A single histidine stands out among the mostly nonpolar residues that the starting binder touches on its target, a CheW-like domain-containing protein from Sphingomonadales.

Target sequence: MDKLYLIATIAGQGVAIRAALVDSVVEIGAVSPVPLAAPHIAGLAALRSRLLTIICSEHALGITPSGKASSRAVIVEVDGHYYGLVVGTIDDARIIEADPVPIRARLEHGWARVALGTIEFEGESLILIDPHRLIAGPEEMAA

Starting minibinder, 87 residues: PSEEHRRLIEALGRVAARRNAALIVFDDGTIGVYVYSPRHGRVMEVARATPDKRAVVHVRDLDPMYYAAADELIEVLRRHGVEVEVR

Modelled complex:
Amino acid sequence: MDKLYLIATIAGQGVAIRAALVDSVVEIGAVSPVPLAAPHIAGLAALRSRLLTIICSEHALGITPSGKASSRAVIVEVDGHYYGLVVGTIDDARIIEADPVPIRARLEHGWARVALGTIEFEGESLILIDPHRLIAGPEEMAA
Amino acid sequence: PSEEHRRLIEALGRVAARRNAALIVFDDGTIGVYVYSPRHGRVMEVARATPDKRAVVHVRDLDPMYYAAADELIEVLRRHGVEVEVR
Repeated sequence: MDKLYLIATIAGQGVAIRAALVDSVVEIGAVSPVPLAAPHIAGLAALRSRLLTIICSEHALGITPSGKASSRAVIVEVDGHYYGLVVGTIDDARIIEADPVPIRARLEHGWARVALGTIEFEGESLILIDPHRLIAGPEEMAA
Repeated sequence: PSEEHRRLIEALGRVAARRNAALIVFDDGTIGVYVYSPRHGRVMEVARATPDKRAVVHVRDLDPMYYAAADELIEVLRRHGVEVEVR
């Protein structure tokens, strides 16, 4: 089913992630900071027998943090490594029949870097994001 | 980052993935490998390799369940020309 998406929010913006890319959704506990790691890396958290690299999605997008802490994370596995993408809210996975469409408006650089398109769902325009780009974090950009 | 450095990151990453460890590459090219220590109740650094081809692998206080991982990390580091200090 290629039309299954996890719906969440980041910095108050509705987002969609293809469910096939999502390992699980969890509440994360204590995060151990890693000094001198890139700013979007909040640190490491243990979940059962596995260590997760916790990604602050707002920092990854270059957004001033909202100040509203969240312990909810979308778990994504990349080449055996596990990442927890912190999100504001998480809905269940939903089937969305509409195809993603190209983004028509200019997005802020952080969103533009991670966005694959938009999906209309229940009167809202969700940004379809590539979790791998969120994990990679911001890159130095030429003007 | 050199192709040699990328290969080192990939090799260490494969060890970390098999051993339920986390690998972080810092902006300066330093590579850190971390585990959760049930014995100490916290995340602990197992290895740190710097771009100048030097590394430290911490074995002294490491939980025995991670000894094989540490040994493998040392082997990979040395195979890639990294001078390893075992603490």

All structures and changes in binding here are computed, and none is measured. The histidine, target H81, hydrogen bonds to the backbone of binder G13 in the first helix, while the binder's strands cover target V34, L36, L44, L51 and their neighbours. Each mutant is made from the working design, the best so far, and replaces it only if predicted to bind better.

F to K at position 26 with Y to L at position 34 is a step backward in predicted binding from the starting design. Binder F26, on the first strand, lies against target V34, L36 and A37, and binder Y34, on the second, against target V34 and L44. The mutant cannot be placed reliably on the target. Removing both rings probably costs nonpolar packing, though their effects cannot be separated.

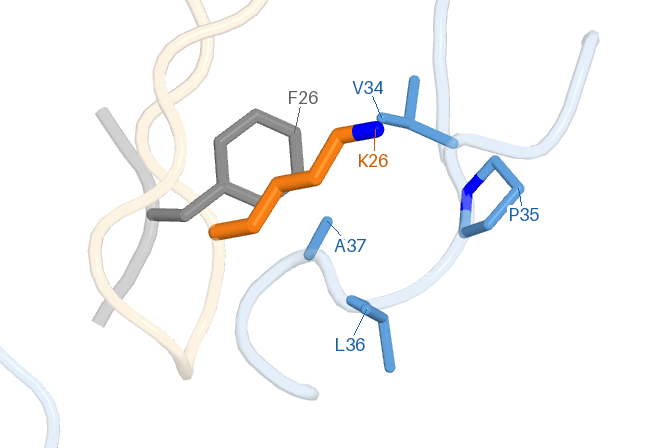
F to K at position 26, with the old side chain gray, the new one orange, and target V34, P35, L36 and A37 blue. Dashes in these pictures mark polar contacts in a single prediction; only those that persist from model to model count as bonds in the text.

I'd call F to L at position 26 a big winner for predicted binding. Leucine gives up target V34 but keeps target L36 and A37, and neighbouring binder D27 gains a backbone-to-backbone hydrogen bond with target L36. The smaller side chain may let the two main chains approach while keeping the contact nonpolar. This becomes the working design.

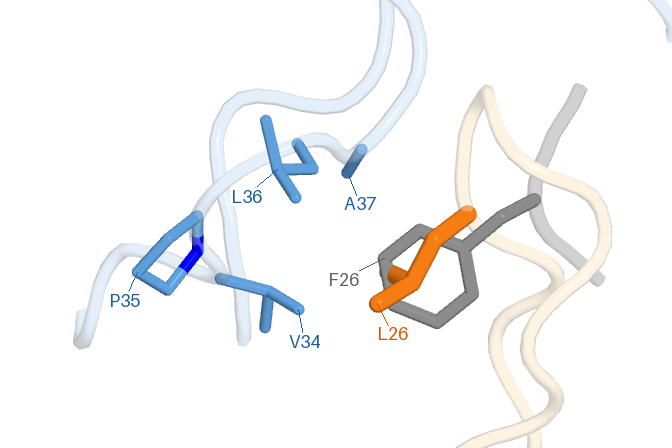
F to L at position 26, beside target V34, P35, L36 and A37.

With L to R at position 26, the binder is predicted to hold the target much more loosely. Arginine touches target P35 and L36 instead of L36 and A37, and binder I24 loses target I41. A long, charged side chain seems poorly suited to this nonpolar loop. Leucine stays.

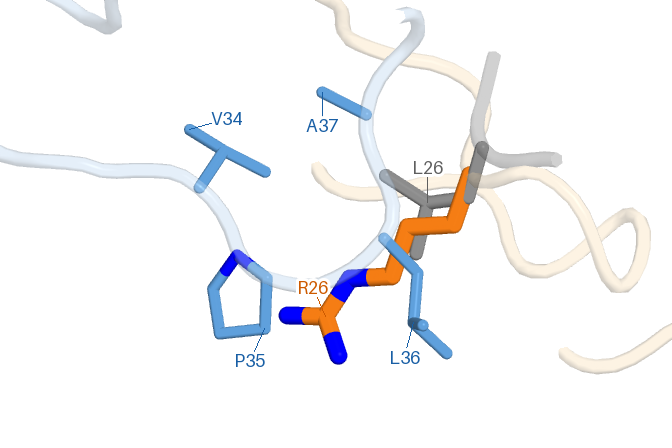
L to R at position 26, beside target V34, P35, L36 and A37.

In terms of predicted binding, D to E at position 27 improves on the working design. This loop residue keeps its backbone bond to target L36 and now also rests against target A37 and A38. The charge is unchanged, so the likely benefit is the extra methylene, which extends its reach to the alanines. The mutation is kept.

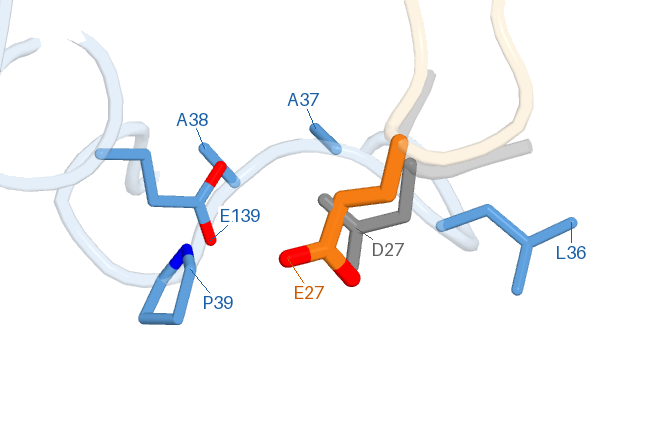
D to E at position 27, near target L36, A37, A38 and P39.

I'd call I to L at position 24 with Y to W at position 36 a winner for modelled binding. Position 24, on the first strand, still meets target V34, I41 and L44, and position 36, on the second, still meets target A46 and L51. Binder D28 gains contact with target L36. The nonpolar fit may be better, but neither mutation can be credited alone. Both carry forward.

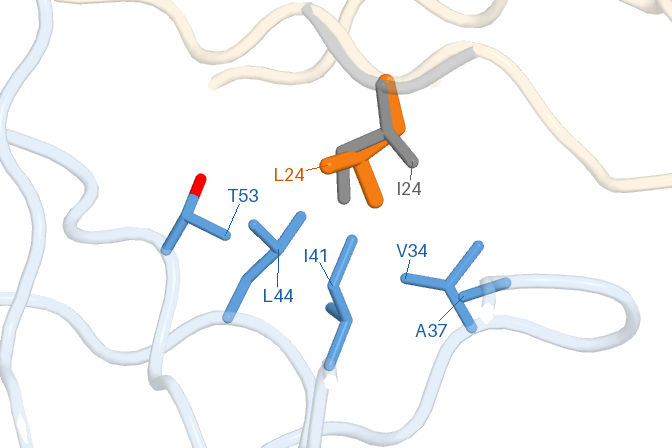
I to L at position 24, among target V34, A37, I41, L44 and T53.

After K to G at position 53, the binder is expected to bind about as before. Neither residue makes lasting contact with the target from this spot on the fourth strand, which probably explains the indifference. Lysine stays.

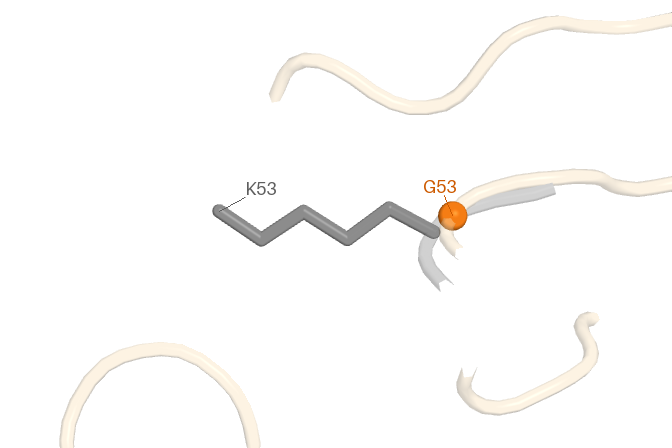
K to G at position 53, with no target residue near enough to draw.

A to E at position 17 with N to Y at position 20 is a step backward in computed binding. In the working design, A17 on the first helix sits against target G80 and H81, and loop residue N20 hydrogen bonds to target R50. The mutant docks differently, with its E17 lacking a steady partner and its Y20 against target P35 and L36. Either crowding at the helix or losing the polar contact could be responsible.

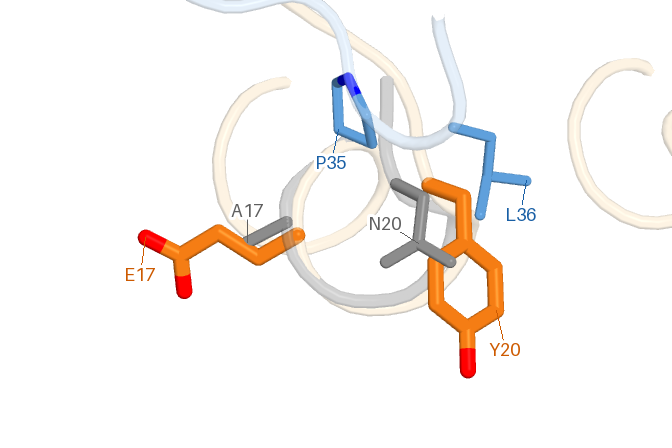
N to Y at position 20 and A to E at position 17, with target P35 and L36 and the old binder overlaid on the new pose.

I'd call E to L at position 10 with L to N at position 24 a heavy loser for predicted binding. Position 10, in the first helix, has no steady target contact either way. Asparagine at 24 leaves target V34, I41 and L44 for L51. The binder shifts, losing contacts from its A17, A22 and D28. A polar amide facing a hydrophobic patch is the likelier cause.

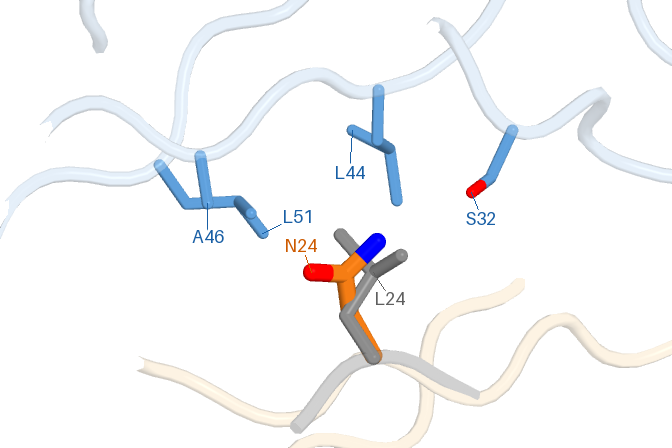
L to N at position 24, with target S32, L44, A46 and L51 and the old binder overlaid on the new pose.

With E to F at position 27 and V to F at position 43, the binder is predicted to bind far more loosely. Binder E27 normally holds the target loop from L36 to A38, while binder V43, on the third strand, fits against target S32, L44 and L51. No dependable placement emerges for the mutant, so crowding by either ring is only a guess.

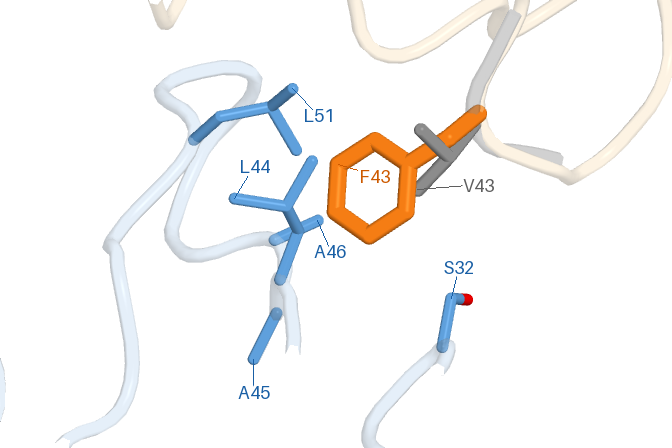
V to F at position 43, overlaid on the earlier design's pose beside target S32, L44, A46 and L51.

In terms of predicted binding, L to F at position 26 is a large step backward. The restored ring regains target V34, but binder E27 loses its backbone bond to target L36 and its contact with target A37, and binder L24 loses target I41. This supports the idea that phenylalanine holds the two backbones apart.

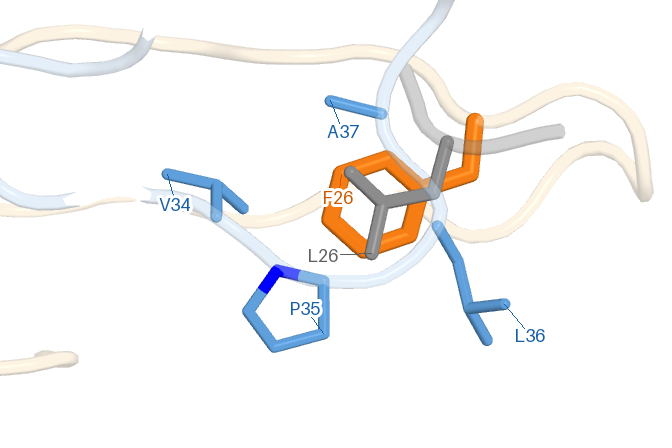
L to F at position 26, beside target V34, P35, L36 and A37.

I'd call M to L at position 44 neutral for computed binding. Although it follows binder V43 on the third strand, this position engages the target with neither side chain, plausibly because neighbours on a strand point opposite ways. Methionine stays.

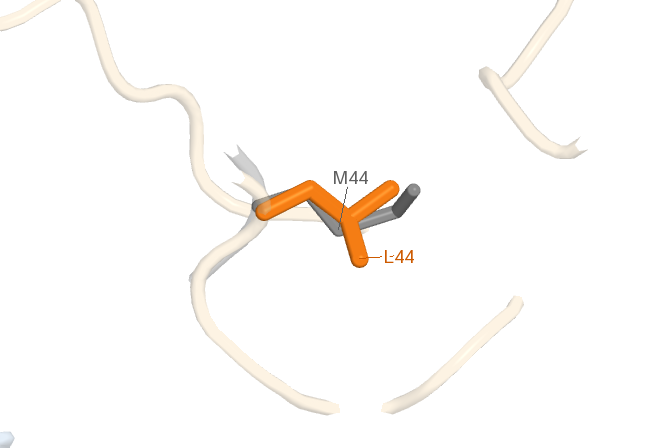
M to L at position 44, with no target residue close enough to show.

With N to V at position 20, V to W at position 25 and Y to M at position 34, modelled binding is much looser. The binder sits differently, and position 20 trades target R50 for P35 and L36. Methionine at 34 keeps target L44 but loses target V34, while position 25, on the first strand, has no steady partner before or after. Valine cannot make asparagine's side-chain hydrogen bonds, which may matter, but any of the three could contribute.

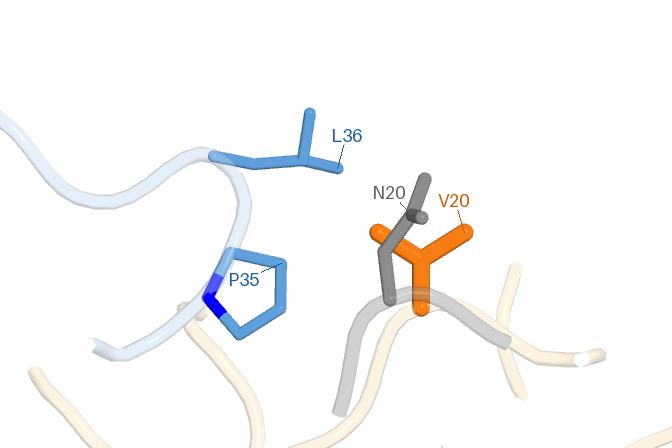
N to V at position 20, with target P35 and L36 and the old binder overlaid on the new pose.

Together, E to L at position 3, W to Y at position 36 and Y to R at position 67 are an improvement in predicted binding. Tyrosine covers target A46 and L51 as tryptophan does. Positions 3 and 67, in the first and second helices, make no lasting target contact in either form, and binder L24 loses target I41. The contacts do not explain the gain. All three mutations enter the working design.

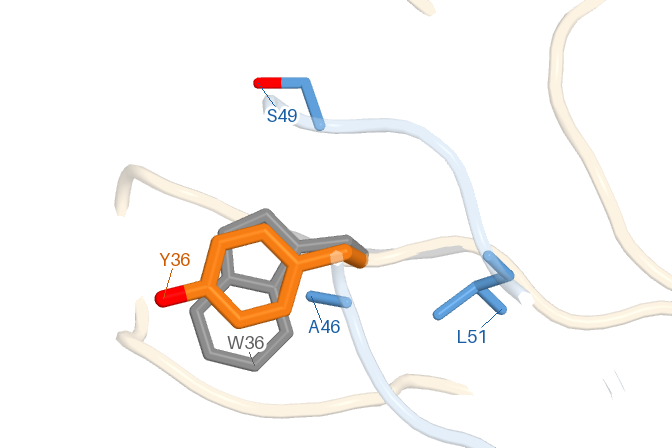
W to Y at position 36, near target A46, S49 and L51.

I'd call L to I at position 26, E to M at position 27 and D to W at position 28 a heavy loser as a set for predicted binding. Isoleucine keeps leucine's partners. Methionine keeps the backbone bond but lies on target L36 instead of A37 and A38, and tryptophan loses aspartate's contact with target L36. The backbone bond alone seems insufficient, and the loop's acidic side chains may matter too.

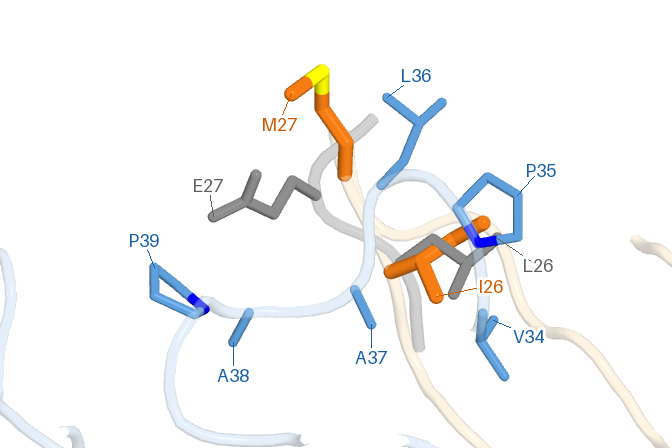
L to I at position 26 and E to M at position 27, along target V34 through P39.

Once A to Q at position 17 and Y to L at position 36 are made, the binder is expected to bind far more loosely. Glutamine keeps target G80 but loses H81, and leucine keeps target A46 but loses L51. The hydrogen bonds from binder G13 to target H81 and binder N20 to target R50 also disappear. Added bulk at 17 may push the helix away, and leucine may lack a ring's reach.

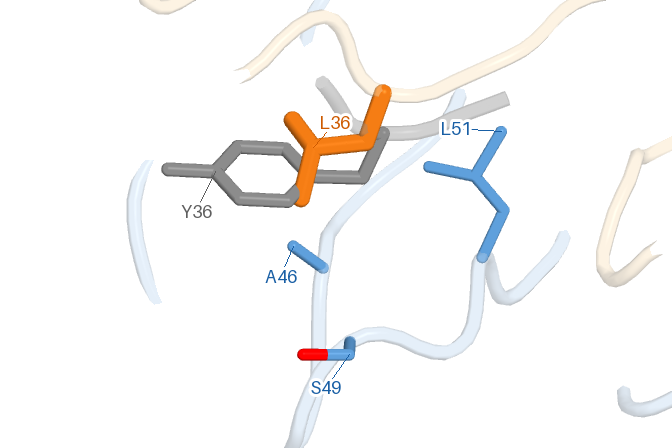
Y to L at position 36, near target A46, S49 and L51.

G to H at position 13 with L to I at position 24 is neither a gain nor a loss in computed binding. Histidine keeps the backbone bond to target H81 and adds packing and further hydrogen bonding there, while isoleucine reaches target I41. However, binder N20, A22 and D28 stop packing against target R50, L44 and L36, respectively. The changes may cancel, and neither mutation is kept.

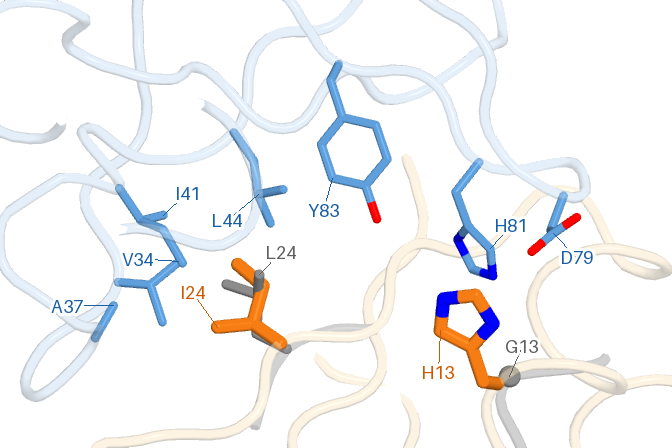
L to I at position 24 and G to H at position 13, with target V34, I41, L44 and H81.

I'd call P to L at position 38 neutral for predicted binding. This binder loop position has no steady hold on the target with either residue, so the larger side chain apparently finds nothing to bury against. Proline stays.

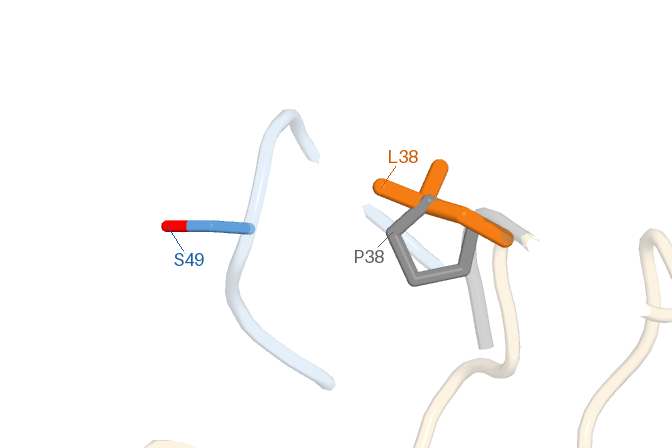
P to L at position 38, near target S49.

With E to V at position 27, P to Y at position 38 and V to Q at position 43, predicted binding is looser. Valine keeps the backbone bond and touches target L36 and A38 but not A37. Tyrosine only grazes target R48 and S49. Glutamine keeps the partners of position 43 and adds a hydrogen bond to target S32. Binder L24 regains target I41, but binder N20 and D28 lose their packing. The new bond may not repay those losses or the cost of an amide beside leucines.

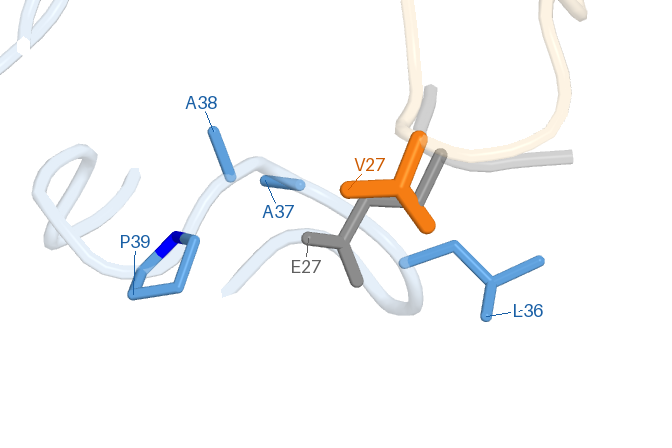
E to V at position 27, near target L36, A37, A38 and P39.

The best design overall carries E to L at position 3, I to L at position 24, F to L at position 26, D to E at position 27 and Y to R at position 67. Its interface is modelled with confidence, and it is predicted to bind far better than the start.

Final sequence: PSLEHRRLIEALGRVAARRNAALLVLEDGTIGVYVYSPRHGRVMEVARATPDKRAVVHVRDLDPMYRAAADELIEVLRRHGVEVEVR

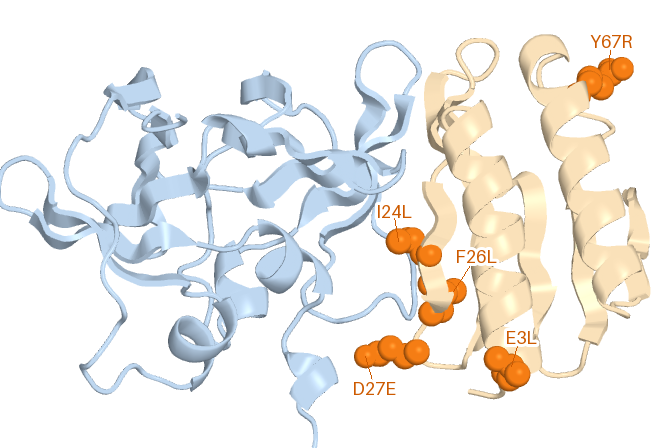
The final complex, with the target pale blue, the binder pale orange and side chains that differ from the start as orange spheres.

The predictions favor a binder that meets the target loop at L36 backbone to backbone. The clearest preferences are leucine at binder position 26, over phenylalanine or arginine, and glutamate over aspartate at 27, where it reaches target A37 and A38.

They also favor a largely nonpolar sheet face over target V34, L44, A46 and L51. On the binder that means alanine at 22, leucine or isoleucine at 24, tyrosine at 34, an aromatic ring at 36 and valine at 43. Around this face, the backbone at binder position 13 bonds to target H81, a small alanine at 17 fits against target G80 and H81, and asparagine at 20 bonds to target R50. These preferences are less certain, since they rest on modelled contacts and combined mutations.

The predictions argue against charged or polar side chains on the nonpolar face, longer side chains at 17, replacing the asparagine at 20, and hydrophobic replacements for the acidic pair at 27 and 28. Single mutations at binder positions 38, 44 and 53, which lack steady target contact, leave predicted binding about the same.